Fitting a nanobody to a small spore protein

A short helical protein offers a binder an awkward mix of chemistry. At this site, oily side chains lie among amides and charged groups. Covering the oily ones is usually favorable, but any polar group buried along the way gives up its water and needs a new hydrogen-bond partner.

The target was small, acid-soluble spore protein I from Domibacillus, or possibly one domain of it: MNLRNAIIQNLHGQNENQLSATIQDAVAQGEEKTLPGLGVMFELFWKNSQNDEKQVVLQKMASALQS

The starting binder was a 126-residue nanobody: QVQLQESGGGLVQAGGSLRLSCAASERSGRILTMGWFRQGPGKEREFAAAIFWSPGSTYYADSVKGRFTISRDNDKNTVYLQMNSLKPDDTAVYYCAALVRLQDGLPSDEDYYDYWGQGTQVTVSS

Computed backbone of the complex, before any changes:
């Protein structure tokens, strides 16, 4: 078993409300150990999104990184 | 907060069986993973078994594969450890652990878990 698979196993079956709570908790904690979970969720978003959705996210991320 | 209460420990002869239970007494239903660890006399605490709650997938330490079975009851927020073909080396305090927040790591790592039970003693006589 690897880290990616363990994270996916724990995300299994979560609906949108549960995913929202998971993301909010990870962001609010700000701990390094929550970063791989956020990364896997971002990968899922990326693989399942259209280019316009990706572009909105990229613009926001780029803006945040220039501060 | 999550509280974990182990039960089912005791004295058993080698070759025998025991079933441990661990009940989570919290009102969330947000358990992601539950696991069992054990600490034998004079030894470091070590991983035994884990179950990913939603999919029911299981993971075992090599030393217990084929002899121990972890399972859960969703309705009772309870995890079980069926221990068969017990050996004197299985003598330990067995601890239940629970993950409720998504984080990195493997279920075999102690730092993976948010909450721990108090432990239940299992003694296997030769």
């Amino acid at each position: 078993m690897n880290l990616r698979n363990a994270i996916i196993q724990n995300l299994h079956g979560q609906n949108e409300n549960q995913l929202s709570a998971t993301i909010q908790d990870a962001v609010a904690q700000g701990e390094e150990k929550t970063l791989p979970g956020l990364g896997v969720m971002f990968e899922l978003f990326w693989k399942n999104s259209q280019n316009d959705e990706k572009q909105v996210v990229l613009q926001k991320m780029a803006s945040a990184l220039q501060s | 907060q999550v509280q974990l209460q182990e039960s089912g420990g005791g004295l058993v002869q080698a070759g025998g069986s025991l079933r441990l239970s661990c009940a989570a007494s919290e009102r969330s239903g947000r358990i992601l993973t539950m696991g069992w660890f054990r600490q034998g006399p004079g030894k470091e605490r070590e991983f035994a078994a884990a179950i990913f709650w939603s999919p029911g997938s299981t993971y075992y330490a090599d030393s217990v594969k084929g002899r121990f079975t972890i399972s859960r009851d969703n309705d009772k927020n309870t995890v079980y450890l069926q221990m068969n073909s017990l050996k004197p080396d299985d003598t330990a305090v067995y601890y239940c652990a629970a993950l409720v927040r998504l984080q990195d790591g493997l279920p075999s790592d102690e730092d993976y878990y948010d909450y721990w039970g108090q432990g239940t003693q299992v003694t296997v006589s030769s």

All structures and changes in binding described here were computed, and none was measured. Numbering runs sequentially along each chain, without an antibody numbering scheme. A script chose the mutations and applied them to the parent sequence, meaning the best design so far.

In the starting model, the binder's L32, T33, F52, L102 and Y112 surrounded the target's N10. CDR2 lay along target residues M1 to H12, while CDR3 reached across to K33 and P36.

Round 1 tried P55A/D104W, and the predicted result was essentially no change in binding. In CDR3, tryptophan kept the backbone hydrogen bond to target K33 and the contact with P36, while trading packing against K33 for L3 and I7. In CDR2, A55 lost target Q9, and neighboring S54 lost part of its hold on H12. Gains and losses may have canceled, and the parent sequence stayed.

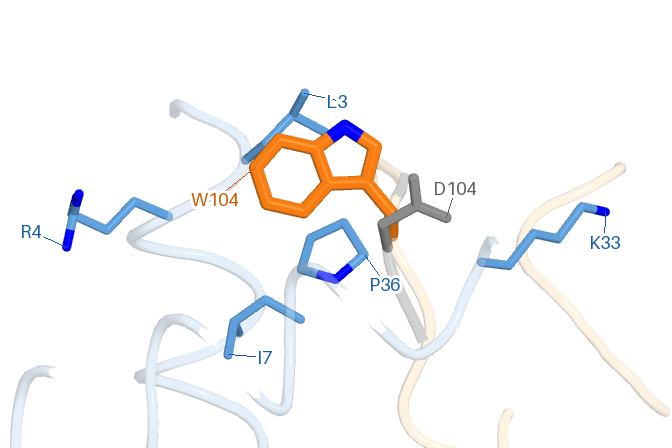
D104W beside target L3, R4, I7, K33 and P36, with the old side chain gray, the new one orange and target residues blue. Here and below, any dashes link polar atoms that lie close in one sampled model; the discussion ignores those that don't recur across predictions.

With R101H/Q103I in round 2, binding was expected to increase greatly. The binder's R101 had only grazed target D25 and Q29, whereas histidine rested against both and hydrogen-bonded to D25. I103 touched target K33 as glutamine had, perhaps better suiting the hydrocarbon stem of that lysine. Either mutation could have driven the gain, and both were carried forward.

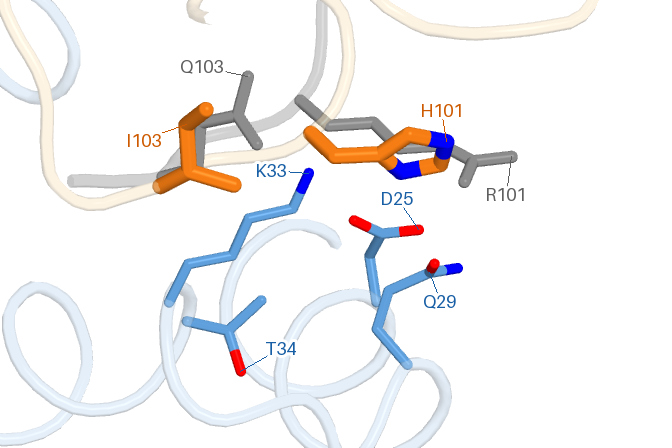
R101H/Q103I with target D25, Q29, K33 and T34.

In round 3, P55E/L102R severely impaired predicted binding, and the model could not place the binder reliably. L102 had nestled among target I7, N10, L11, T22 and G37, a largely uncharged setting that probably suits arginine poorly. Glutamate also brought a charge to where proline had met Q9 and H12.

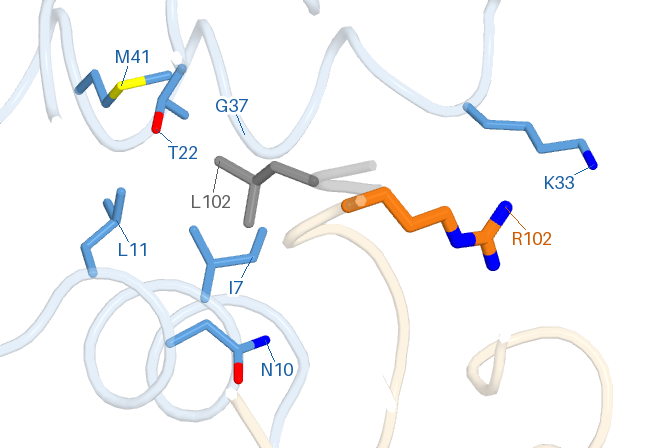
L102R with target I7, N10, L11, T22, K33, G37 and M41.

The prediction for L32A/S54Y in round 4 was a large loss, with no dependable binding geometry. Alanine shortened a CDR1 side chain that had covered target N10. Tyrosine may have been too bulky to replace the small serine that bonded to the target backbone at H12.

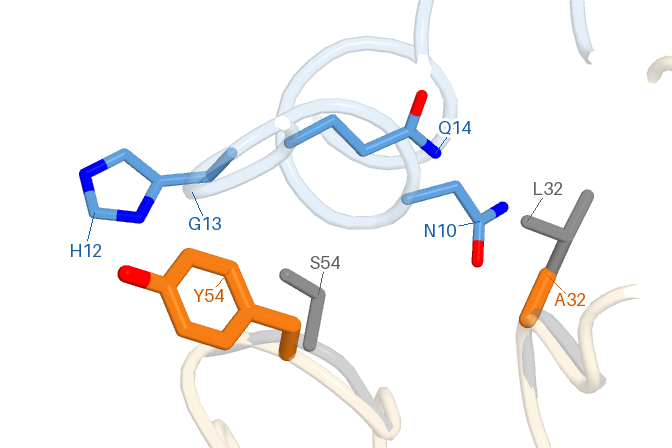
L32A/S54Y laid onto the parent sequence's pose, with target N10, H12, G13 and Q14.

Round 5 introduced I103F/Y112R, and binding was expected to fall far below that of the parent sequence. The complex was too uncertain to read. Arginine removed the tyrosine hydroxyl that had bonded to target N10, and phenylalanine put a broad ring beside K33, so either could have disturbed the fit.

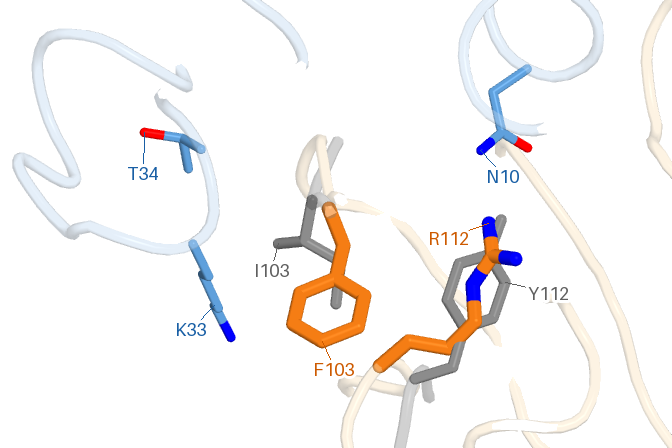
I103F/Y112R with target N10, K33 and T34.

S54E/Y59F, in round 6, sharply weakened modelled binding and left the binder's placement unresolved. Phenylalanine kept the ring that had touched target M1, dropping only its hydroxyl. Glutamate, unlike serine, normally cannot donate a hydrogen bond, and its length may also have been unwelcome so near the target backbone.

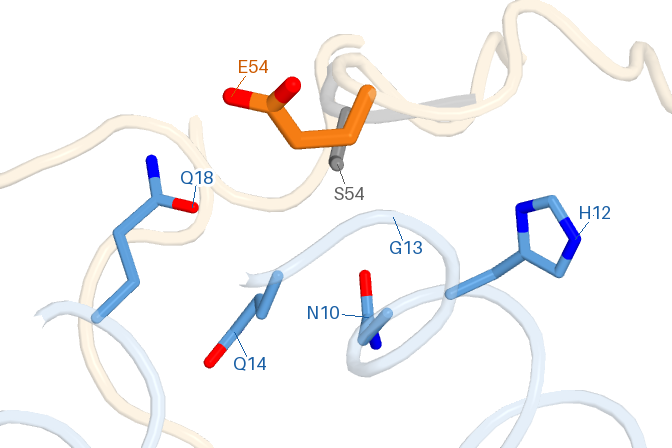
S54E with target N10, H12, G13, Q14 and Q18.

For P55S/H101R in round 7, the forecast was a large loss. The restored arginine made a salt bridge to target E31 but gave up D25. S55 hydrogen-bonded to target Q9, while S54 lost its bond to the H12 backbone. Together with round 2, this suggested that histidine suits position 101 better, and that a new salt bridge need not pay for what it displaces.

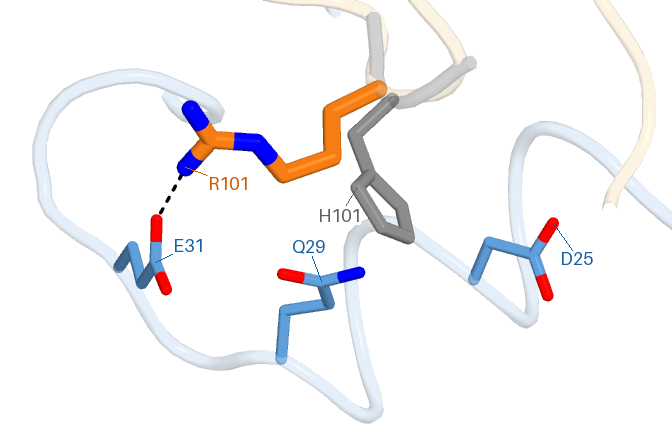
H101R with target D25, Q29 and E31.

Once T33Y/S57T was introduced in round 8, binding was expected to drop steeply, and no trustworthy arrangement emerged. The binder's T33 and S57 had hydrogen-bonded to target N10 and Q9, respectively. Both replacements kept a hydroxyl, but tyrosine holds it much farther out, plausibly beyond the position N10 required.

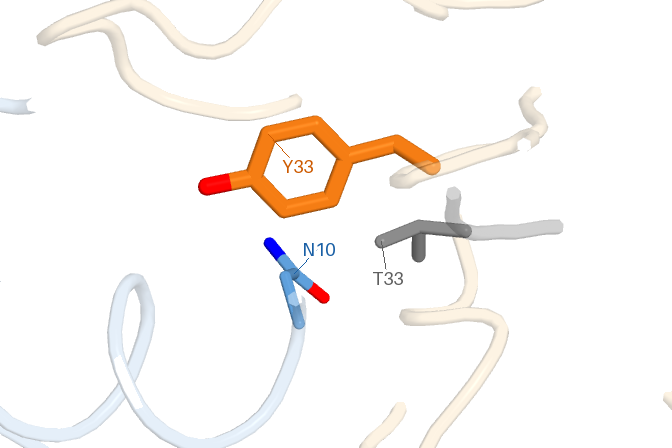
T33Y with target N10.

In round 9, D104W/G105K improved predicted binding. Aspartate had touched target P36, but tryptophan spread over L3, R4, I7, P36 and V40 while keeping the backbone bond to K33. That mostly oily patch is a natural partner for an indole ring. K105, like glycine, only brushed L3 and A6. The contacts pointed to tryptophan, though it was never tested alone and had brought no net gain in round 1. Both mutations joined the parent sequence.

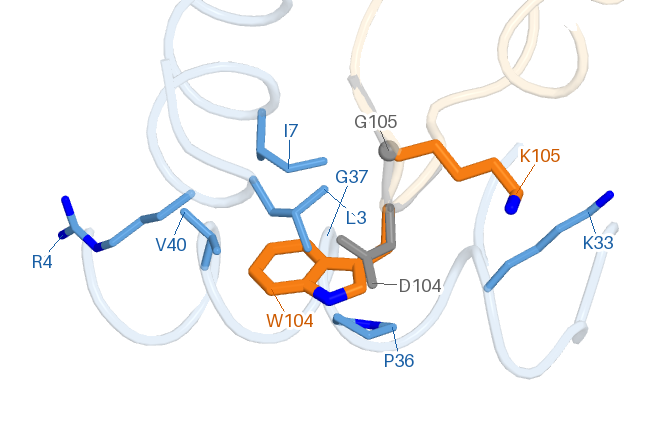
D104W/G105K with target L3, R4, I7, K33, P36, G37 and V40.

The computed verdict on F52Y/H101G in round 10 was a large loss, without a credible docked structure. Glycine removed the side chain that had bonded to target D25. F52 had lain against target M1, A6, Q9 and N10, where an added hydroxyl may have found no room.

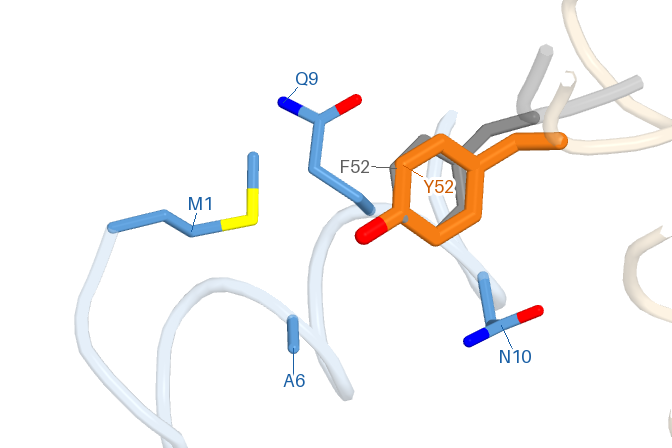
F52Y with target M1, A6, Q9 and N10.

With Y59F/I103S in round 11, binding was expected to decrease greatly, and the binder's position was uncertain. Serine offered little hydrocarbon to lay against target K33. Y59F had now appeared in two heavy losses, so its hydroxyl may have mattered, although the contact with target M1 did not explain why.

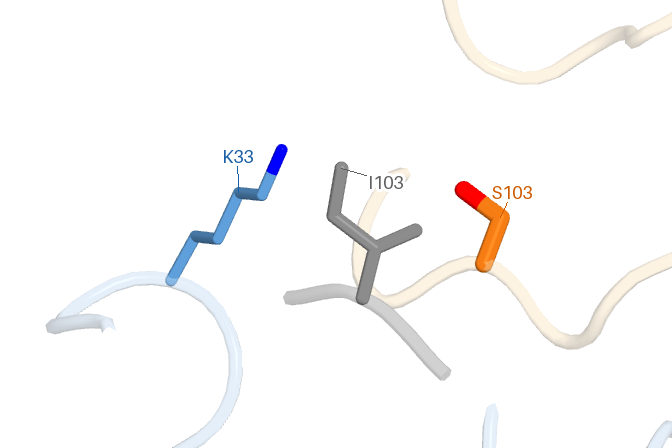
I103S with target K33.

Round 12 brought F52S/I103V, which badly impaired predicted binding and yielded no reliable complex. Valine trimmed just one carbon from the side chain facing target K33. Serine removed the whole ring that had spanned M1 to N10 on the target, making it the likelier cause, though the pair could not be separated.

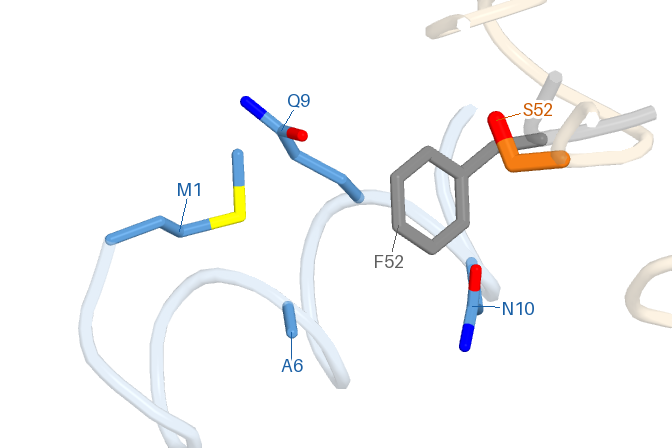
F52S with target M1, A6, Q9 and N10.

The prediction for S57V/Y59D in round 13 was a loss. Valine still touched target Q9 but had no hydroxyl to bond with its amide. Aspartate, short and charged, made no lasting contact where tyrosine had met target M1. Each mutation thus removed a well-matched interaction from CDR2.

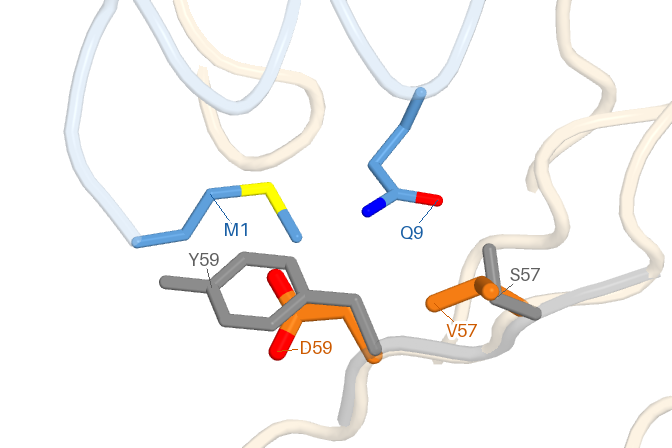
S57V/Y59D with target M1 and Q9.

After T33N/L102A in round 14, binding was expected to sink well below the parent sequence's level, with no convincing placement. Asparagine changed the reach of the binder's hydrogen-bond partner for target N10. Alanine probably left a gap where leucine had met I7 and G37, which, alongside round 3, suggested that position 102 needs nonpolar bulk.

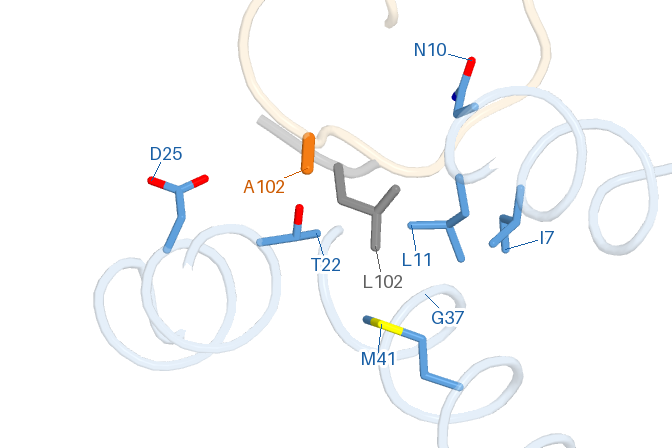
L102A with target I7, N10, L11, T22, D25, G37 and M41.

In round 15, I103Q/W104Y weakened modelled binding. Tyrosine kept target L3, I7, P36 and the backbone bond to K33, but its smaller ring missed R4 and V40. Glutamine still touched K33. Reduced coverage of the oily patch was a plausible cause, as was the more polar residue at 103.

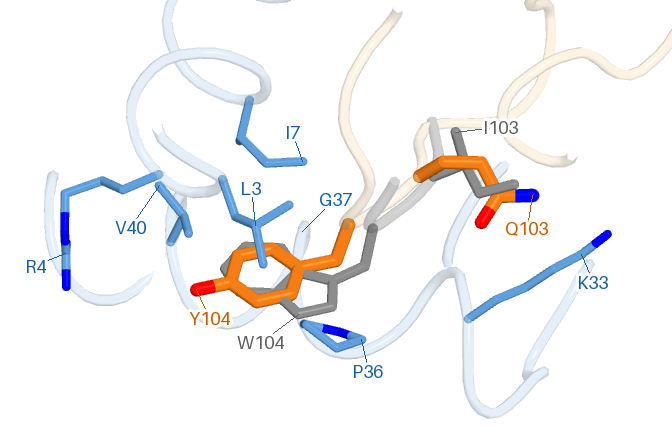
I103Q/W104Y with target L3, R4, I7, K33, P36, G37 and V40.

The forecast for R30L/P55A in round 16 was a gain. In CDR1, arginine had lacked a steady partner, whereas leucine settled against target Q18. A55 gave up Q9 but formed a backbone hydrogen bond with target H12, perhaps using the amide hydrogen that proline lacks. S54 also shifted its backbone bonding from G13 and Q14 toward N10. P55A had made no such bond in round 1, so context seemed to matter. Both mutations were kept.

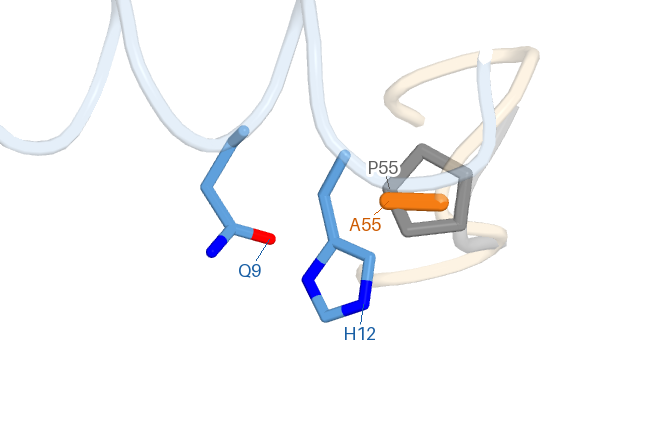
P55A with target Q9 and H12.

With S57T/I103L in round 17, binding was expected to decrease. Threonine preserved the hydrogen bond to target Q9, and leucine still met K33. Nearby, the binder's H101 lost its packing against D25, but the contacts offered little other explanation. The parent sequence stood.

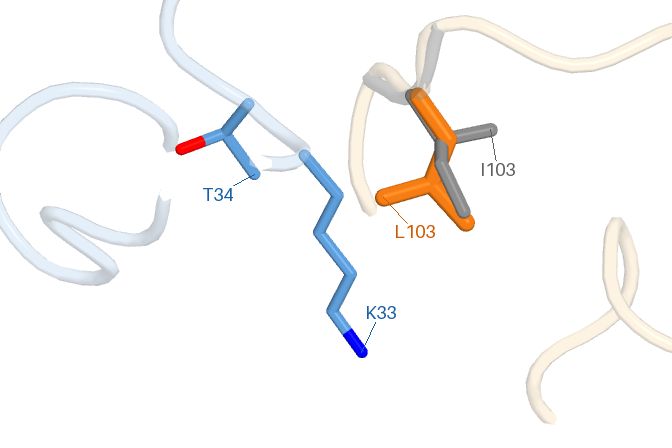
I103L with target K33 and T34.

The best design came from round 16 and carried R30L/P55A/R101H/Q103I/D104W/G105K. It had a confidently modelled interface and was predicted to bind far better than the start: QVQLQESGGGLVQAGGSLRLSCAASERSGLILTMGWFRQGPGKEREFAAAIFWSAGSTYYADSVKGRFTISRDNDKNTVYLQMNSLKPDDTAVYYCAALVHLIWKLPSDEDYYDYWGQGTQVTVSS

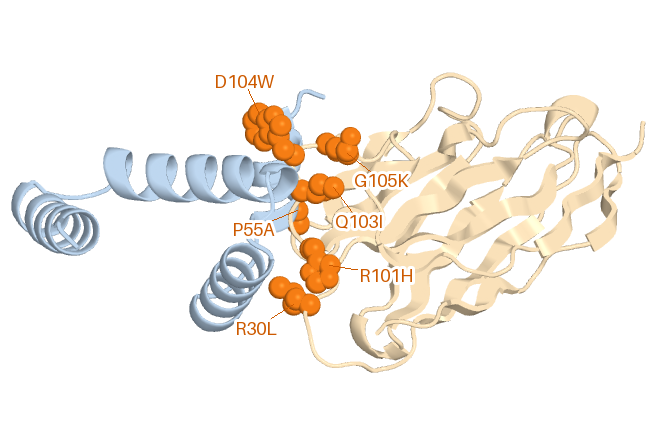
The whole final complex, with the target pale blue, the binder pale orange and side chains that differ from the start as orange spheres.

For this target, the predictions favor a broad aromatic at binder position 104 over the L3, I7, P36 and V40 patch, leucine at 102 against I7, and isoleucine at 103 beside K33. They favor phenylalanine at 52, tyrosine at 59 near M1, and leucine at 30 against Q18. The polar partners they favor are histidine at 101 for D25, serine at 57 for Q9, and T33 and Y112 for N10, with L32 alongside. Small residues at 54 and 55 appear to suit the target backbone around H12.

The same predictions argue against charge or lost bulk at 102, long side chains at 54, and even conservative swaps at 52, 57, 59 and 103. Because mutations always came in pairs, these preferences remain inferences about the individual positions.